Mutating a minibinder against Pseudomonas ATPase P

The target was ATPase P from Pseudomonas, possibly a single domain of it: MLAIDIPGVGSLRLKHLICDYNGTLAVDGRLIDGVARRLEILGRTLALHVVTGDPLGTAEAELAALDVNLLVLSDDDQAIFKEDYLRTLGMNGVVAIGNGSNDRHMLQKSALGIAVIGPEGASSIALGAADLVALDILSALDMLTHPQRIITSLRC

The starting binder had 64 residues: PSELEFTFLFEKEGDEYIIIILVRYSKNLSEIYRVTSPDLEELLEEALEVIEEVIKEFEEKERQ

The two are predicted to dock like this:
Amino acid sequence: MLAIDIPGVGSLRLKHLICDYNGTLAVDGRLIDGVARRLEILGRTLALHVVTGDPLGTAEAELAALDVNLLVLSDDDQAIFKEDYLRTLGMNGVVAIGNGSNDRHMLQKSALGIAVIGPEGASSIALGAADLVALDILSALDMLTHPQRIITSLRC
Amino acid sequence: PSELEFTFLFEKEGDEYIIIILVRYSKNLSEIYRVTSPDLEELLEEALEVIEEVIKEFEEKERQ
């Protein structure tokens, strides 16, 4: 559990991390260098979840060495299903990371939403739905290991 | 000896009843389904069809 107390906003009690796969953790089906190590460290304090519509199973192979819960989605209505999954975990205990329009609901309704621009870019809808925007996935994951960065960005 | 785990959330949004069905096939692999209907009996019938199909497909894979 990751506890973050934000002056003027409130307290976060994060138990779960949900990440989108393609465009967020991965480019061209492969994990971005440095992601696996950060997820391994974060997995000591958070339950890790990866959501994907990956029809070729590349996410499962790339994540095989990590202790993550992989949710495979159909091609249709992914934004709704990502939100449904968030609801099954308890929305107030979840930090969500994504880059696409399909992430809009989980970014908006989670306790903490982080939009990642990254090498594939980010949807303006995702940027508008999130609480924070990071320039890349490594910076986004590093916010969770350095929570003062989150506090400084969100305090009011 | 099956390791299928089902999690159900039952919700109502406006005039629609909704069942969210989370299926865990193994420690690291899940799928999620959603059924909706304004008619509760129809909703339950659709949910049972999803559950039965999931079980059938899982049992077929176990035999391979």

All structures and effects on binding came from computational prediction, and none was measured.

The first design put arginine in place of both Glu13 and Leu22, histidine in place of Ile32 and aspartate in place of Tyr33, and was a large predicted loss for binding. Glu13, on the binder's first strand, had formed a salt bridge with target Arg87. Leu22, on the second, had rested against target Tyr85 and Thr88, and Ile32, on the third, against target Leu71, Phe81, Asp84 and Tyr85. Tyr33 had only grazed that surface. No reliable complex emerged, perhaps because the mutations reversed a charge and brought polar groups to a largely hydrophobic patch.

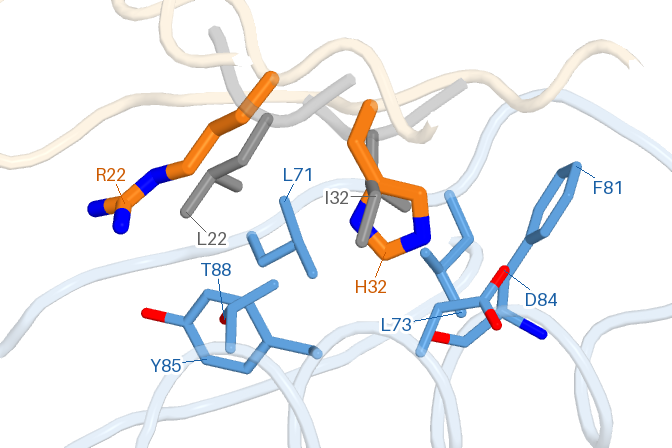
Histidine in place of Ile32 and arginine in place of Leu22, with old side chains gray, new ones orange, and target residues, including Phe81 and Tyr85, blue. The close-ups each come from a single predicted structure, whose polar contacts are dashed; some don't hold up in repeat predictions, and the text doesn't count them.

With valine in place of Glu31, tyrosine in place of Ile32, leucine in place of Tyr33 and glycine in place of Arg34, predicted binding was greatly reduced, and the binder's placement became uncertain. Arg34 had lain against target Ile80 and Phe81 while pairing with Asp84. Glycine could do neither and tends to destabilize strands, though the other third-strand mutations may have shared the blame.

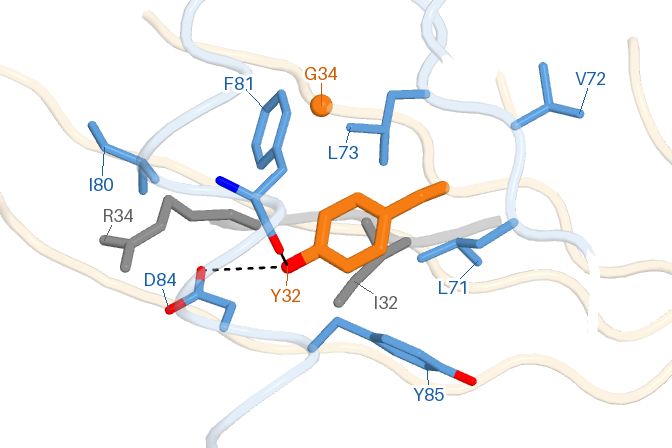
Tyrosine in place of Ile32 and glycine in place of Arg34, near target Ile80, Phe81 and Asp84.

Modelled affinity with valine in place of Ile20, histidine in place of Asn28, methionine in place of Leu29 and valine in place of Glu31 turned out lower. Val20 still met target Asp84. His28 added contact with target Asp67 and a hydrogen bond to the backbone of Val68, while Met29 settled against target Leu70 and Val72. Elsewhere, binder Glu13 lost its salt bridge, which may have offset these additions.

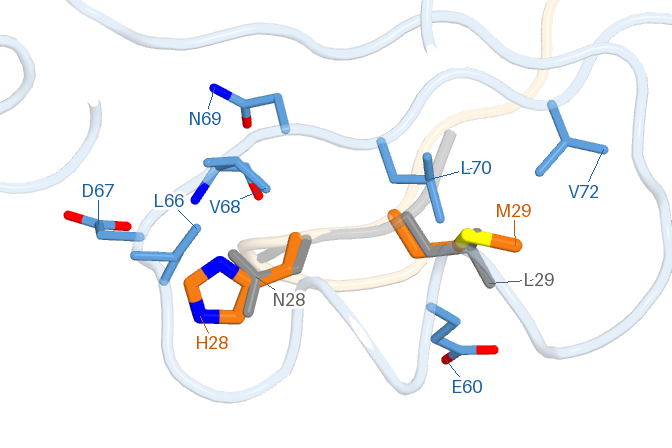
Histidine in place of Asn28 and methionine in place of Leu29, near target Asp67, Val68, Leu70 and Val72.

Carrying glutamine in place of Leu9, the binder was predicted to bind worse than the current lead, still the starting sequence. This first-strand leucine had leaned on Arg87 and Thr88 in a target helix, which glutamine only brushed. Even polar residues offer carbon surfaces, and leucine probably covered them better.

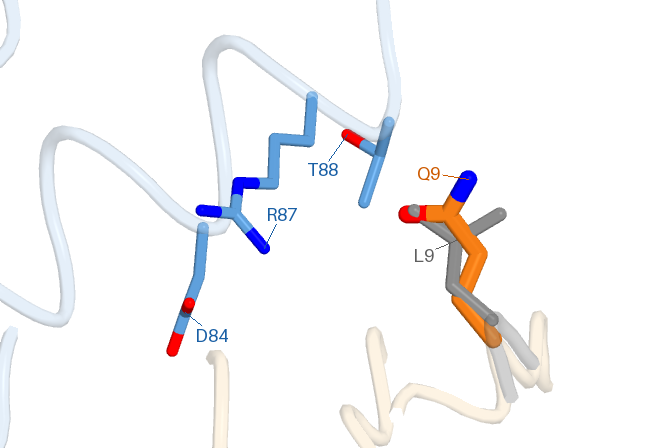
Glutamine in place of Leu9, beside target Arg87 and Thr88.

When arginine was introduced in place of Lys27, the modelled complex was about as tight as before. Both side chains reached from a binder loop to form a salt bridge with target Asp67, so either positive group apparently served. The current lead kept its lysine.

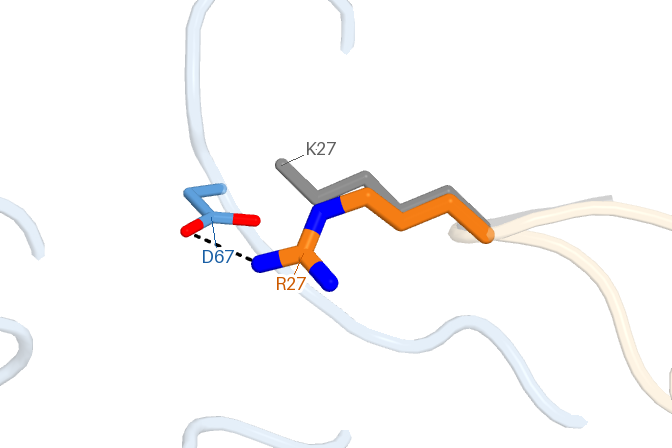
Arginine in place of Lys27, beside target Asp67.

Giving the binder proline in place of Leu29 resulted in a predicted improvement in binding. Leucine had only skimmed target Leu70 and Val72, whereas proline nestled against both and against Glu60. Binder Ser30 gained contact with target Leu71, although binder Asn28 lost its backbone hydrogen bond to target Leu70. The rigid ring may have seated this end of the third strand more favorably. This design became the current lead.

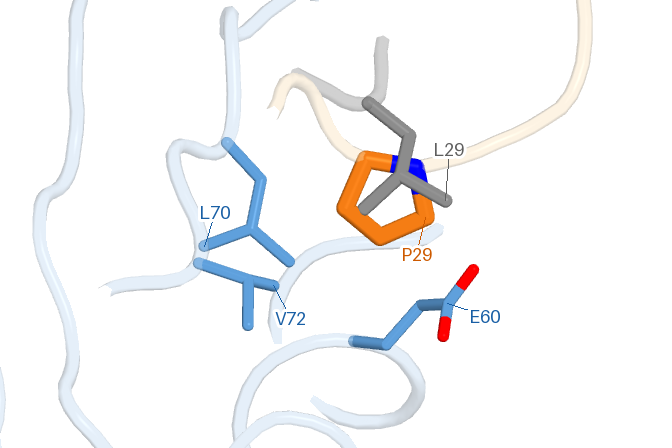
Proline in place of Leu29, with target Glu60, Leu70 and Val72.

Combining lysine in place of Glu11, arginine in place of Glu13, glutamate in place of Arg24 and valine in place of Ile32 was a large computed loss for binding. Both original glutamates had paired with target Arg87, and Arg24 had hydrogen-bonded to target Asn69. Repulsion from Arg87 and a smaller side chain at 32 were plausible causes, but there was no dependable structure to inspect.

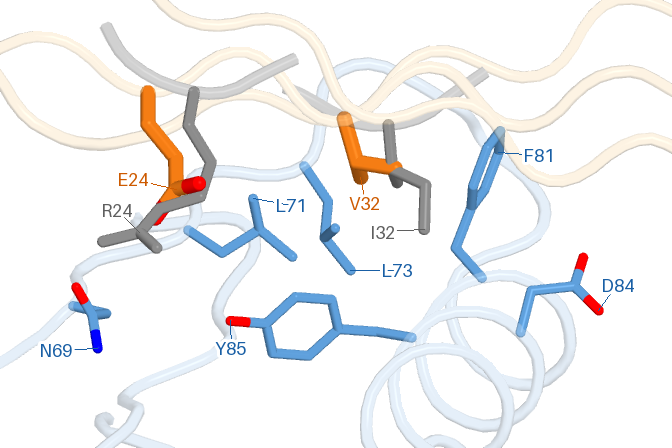
Valine in place of Ile32 and glutamate in place of Arg24, with target Asn69, Leu71 and Phe81.

With tryptophan in place of both Glu11 and Ser30, tyrosine in place of Glu13 and arginine in place of Ile32, expected binding fell steeply, leaving no convincing complex. The same acidic partners of target Arg87 disappeared. Tryptophan may also have crowded the spot where Ser30 had made backbone hydrogen bonds to target Leu70 and Val72, while arginine brought charge to a hydrophobic position.

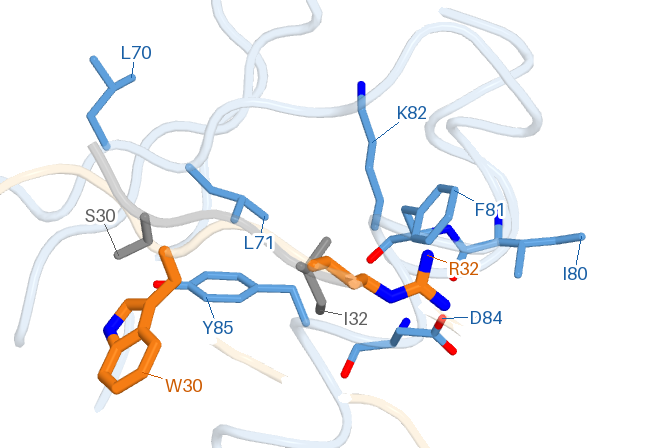
Arginine in place of Ile32 and tryptophan in place of Ser30, overlaid on the earlier pose near target Leu70, Leu71 and Phe81.

Predicted affinity with leucine in place of Ile32 came out lower. Leucine touched the same target residues, but binder Pro29 lost contact with target Val72, and binder Ser30 lost its backbone hydrogen bond there. Isoleucine branches closer to the backbone, and that shape may have held the strand in better alignment.

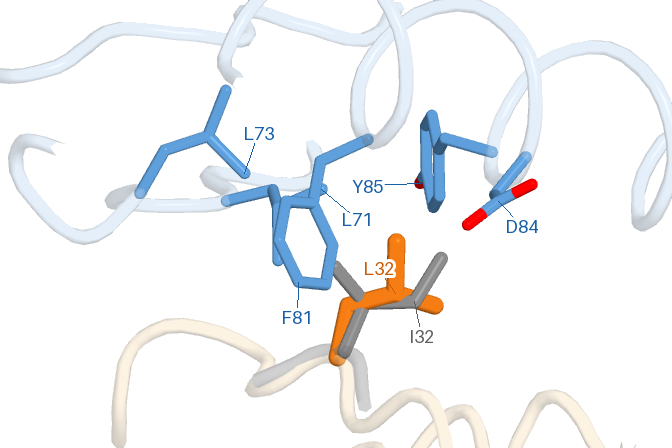
Leucine in place of Ile32, among target Leu71, Phe81, Asp84 and Tyr85.

Carrying glutamine in place of Leu9, arginine in place of Leu22, asparagine in place of Ser30 and valine in place of Ile32, the binder was expected to bind far worse than the current lead. It could not be placed reliably. Hydrophobic side chains facing the target helix had become polar or smaller on all three strands, probably eroding their shared surface.

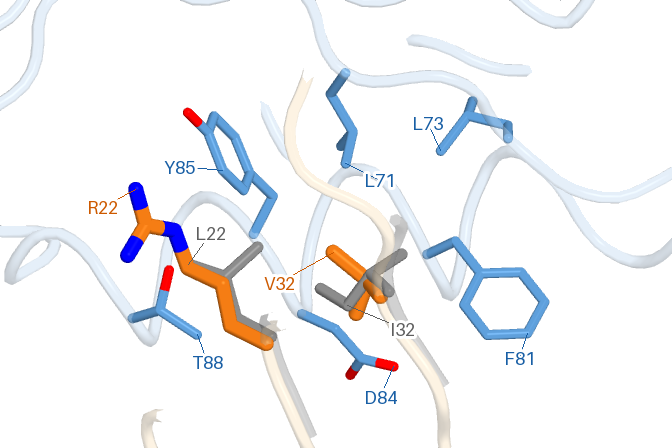
Valine in place of Ile32 and arginine in place of Leu22, overlaid on the earlier pose near target Phe81, Tyr85 and Thr88.

When threonine went in place of Ile32, the predicted complex was far weaker. Threonine kept contact with target Leu71 but lost Phe81, Asp84 and Tyr85, and binder Ser30 lost its backbone bond to target Val72. Since threonine also branches near the backbone, branching alone seemed insufficient without isoleucine's hydrophobic bulk.

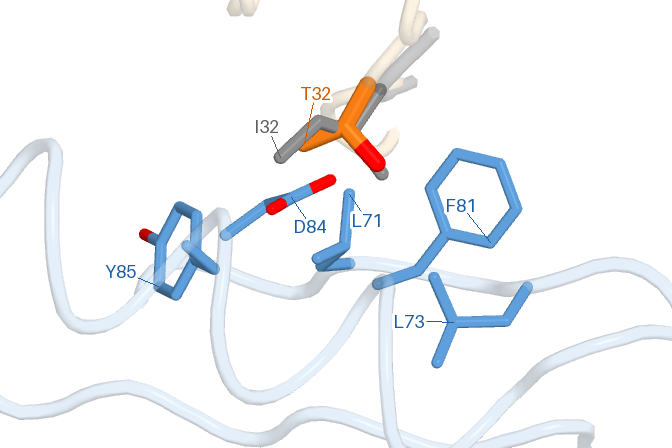
Threonine in place of Ile32, with target Leu71, Phe81, Asp84 and Tyr85.

Taking on isoleucine in place of Arg24, glycine in place of Lys27, lysine in place of Asn28 and glutamate in place of Leu44 improved the binder's predicted binding. Positions 27 and 28 had lacked steady contacts in the current lead, and Lys28 now formed a salt bridge with target Asp67. Position 24 gave up its hydrogen bond to target Asn69, which Gly27 just grazed, and Pro29 shifted from target Glu60, Leu70 and Val72 to Asn69 and Tyr85. Position 44, in the binder's helix, stayed out of the interface. The new charge pair plausibly helped, but no mutation was tested alone. All four were carried forward in the new lead.

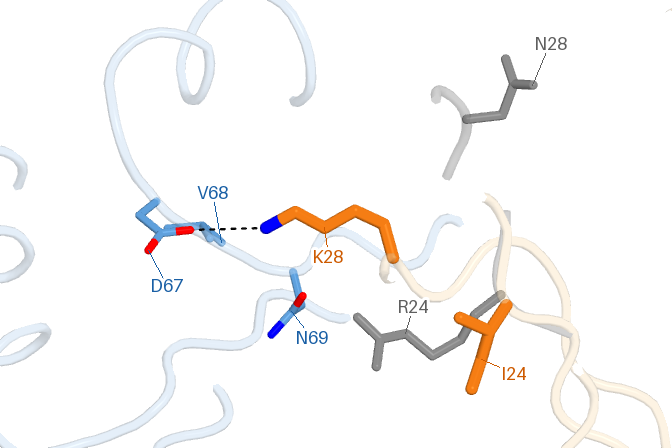
Lysine in place of Asn28 and isoleucine in place of Arg24, with the old binder overlaid on the new pose near target Asp67 and Asn69.

Histidine in place of Ile20 was a large predicted loss for binding. This second-strand isoleucine had sat against target Asp84. A wider, more polar ring may have fitted poorly there, though no trustworthy complex was available to confirm it.

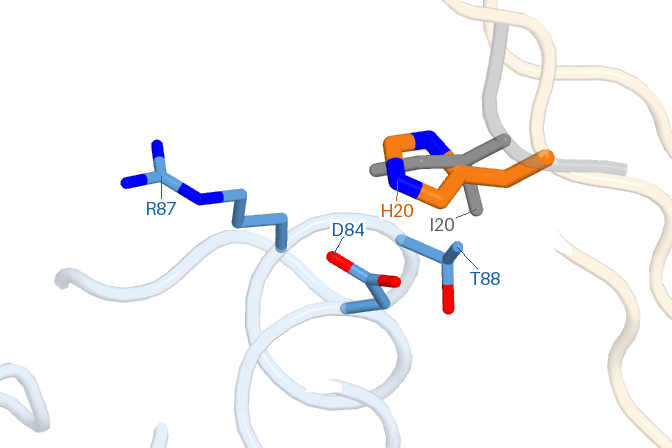
Histidine in place of Ile20, near target Asp84, Arg87 and Thr88.

With alanine in place of Ser30, computed binding was roughly maintained. Both residues made only glancing contact with target Leu71, suggesting that the serine hydroxyl contributed little. The current lead stayed unchanged.

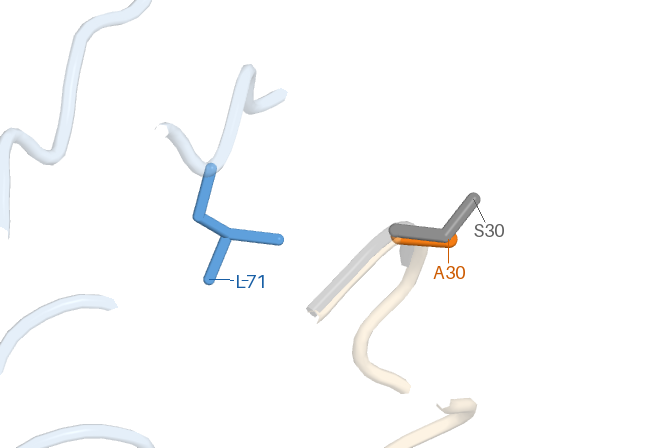
Alanine in place of Ser30, beside target Leu71.

Modelled affinity with glutamine in place of Pro29 turned out lower. Glutamine touched target Val72 instead of Asn69 and Tyr85. Binder Lys28 and Ser30 gained backbone hydrogen bonds to target Leu70, so the contacts alone did not explain the decline. Proline's rigidity or fit may have mattered more.

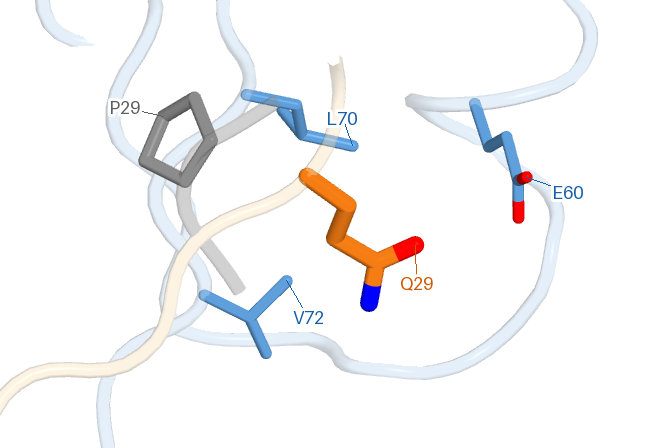
Glutamine in place of Pro29, with the old binder overlaid on the new pose near target Glu60, Leu70 and Val72.

Carrying phenylalanine in place of both Leu9 and Leu22, glutamine in place of Glu11 and lysine in place of Arg34, the binder was predicted to bind far worse than the current lead. No credible arrangement emerged. Glu11 had been marginal by then, but the aromatic rings may have been too bulky against target Tyr85, Arg87 and Thr88. Lysine kept the charge of Arg34 while lacking its flat head group, which may have suited target Phe81 and Asp84.

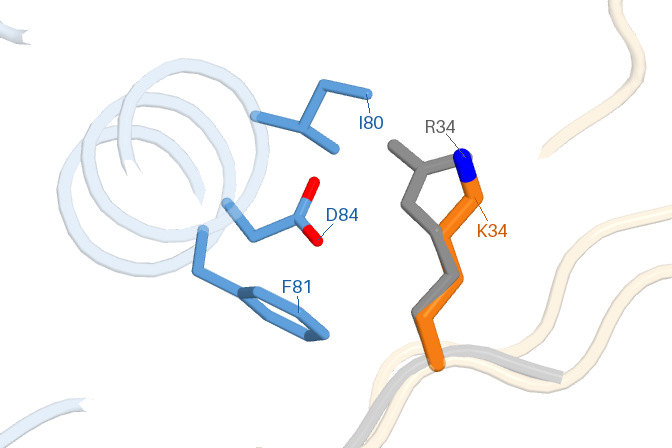
Lysine in place of Arg34, overlaid on the earlier pose beside target Ile80, Phe81 and Asp84.

The best design overall combined Pro29 with Ile24, Gly27, Lys28 and Glu44, and was predicted to bind far better than the start, with a confidently modelled interface: PSELEFTFLFEKEGDEYIIIILVIYSGKPSEIYRVTSPDLEELEEEALEVIEEVIKEFEEKERQ

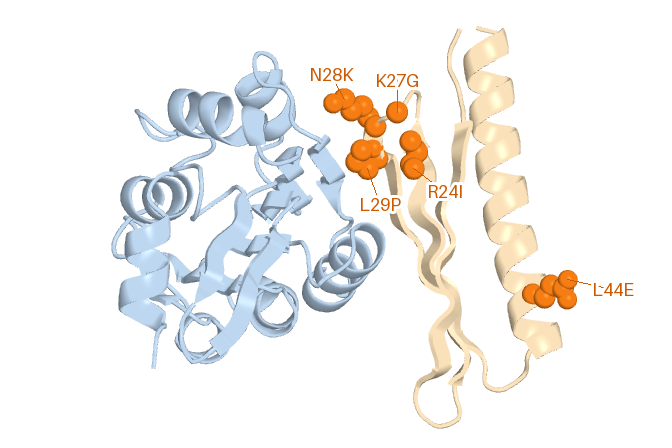
The final complex, with the target pale blue, the binder pale orange and side chains that differ from the start as orange spheres.

For this target, the predictions favored a sheet of aliphatic side chains: Leu9 against target Arg87 and Thr88, Ile20 against Asp84, Leu22 against Tyr85 and Thr88, and Ile32 among Leu71, Phe81, Asp84 and Tyr85. They also favored proline at binder position 29. Complementary charges surrounded this surface, with binder Glu13, Lys28 and Arg34 pairing with target Arg87, Asp67 and Asp84 respectively, although these positions, like 22, were only ever mutated alongside others.

The predictions argued against polar replacements at binder positions 9, 20, 29 and 32, and even against leucine at 32. Less directly, they discouraged positive charges at 11 and 13, facing target Arg87. They favored preserving the hydrophobic fit, and did not reliably reward extra hydrogen bonds.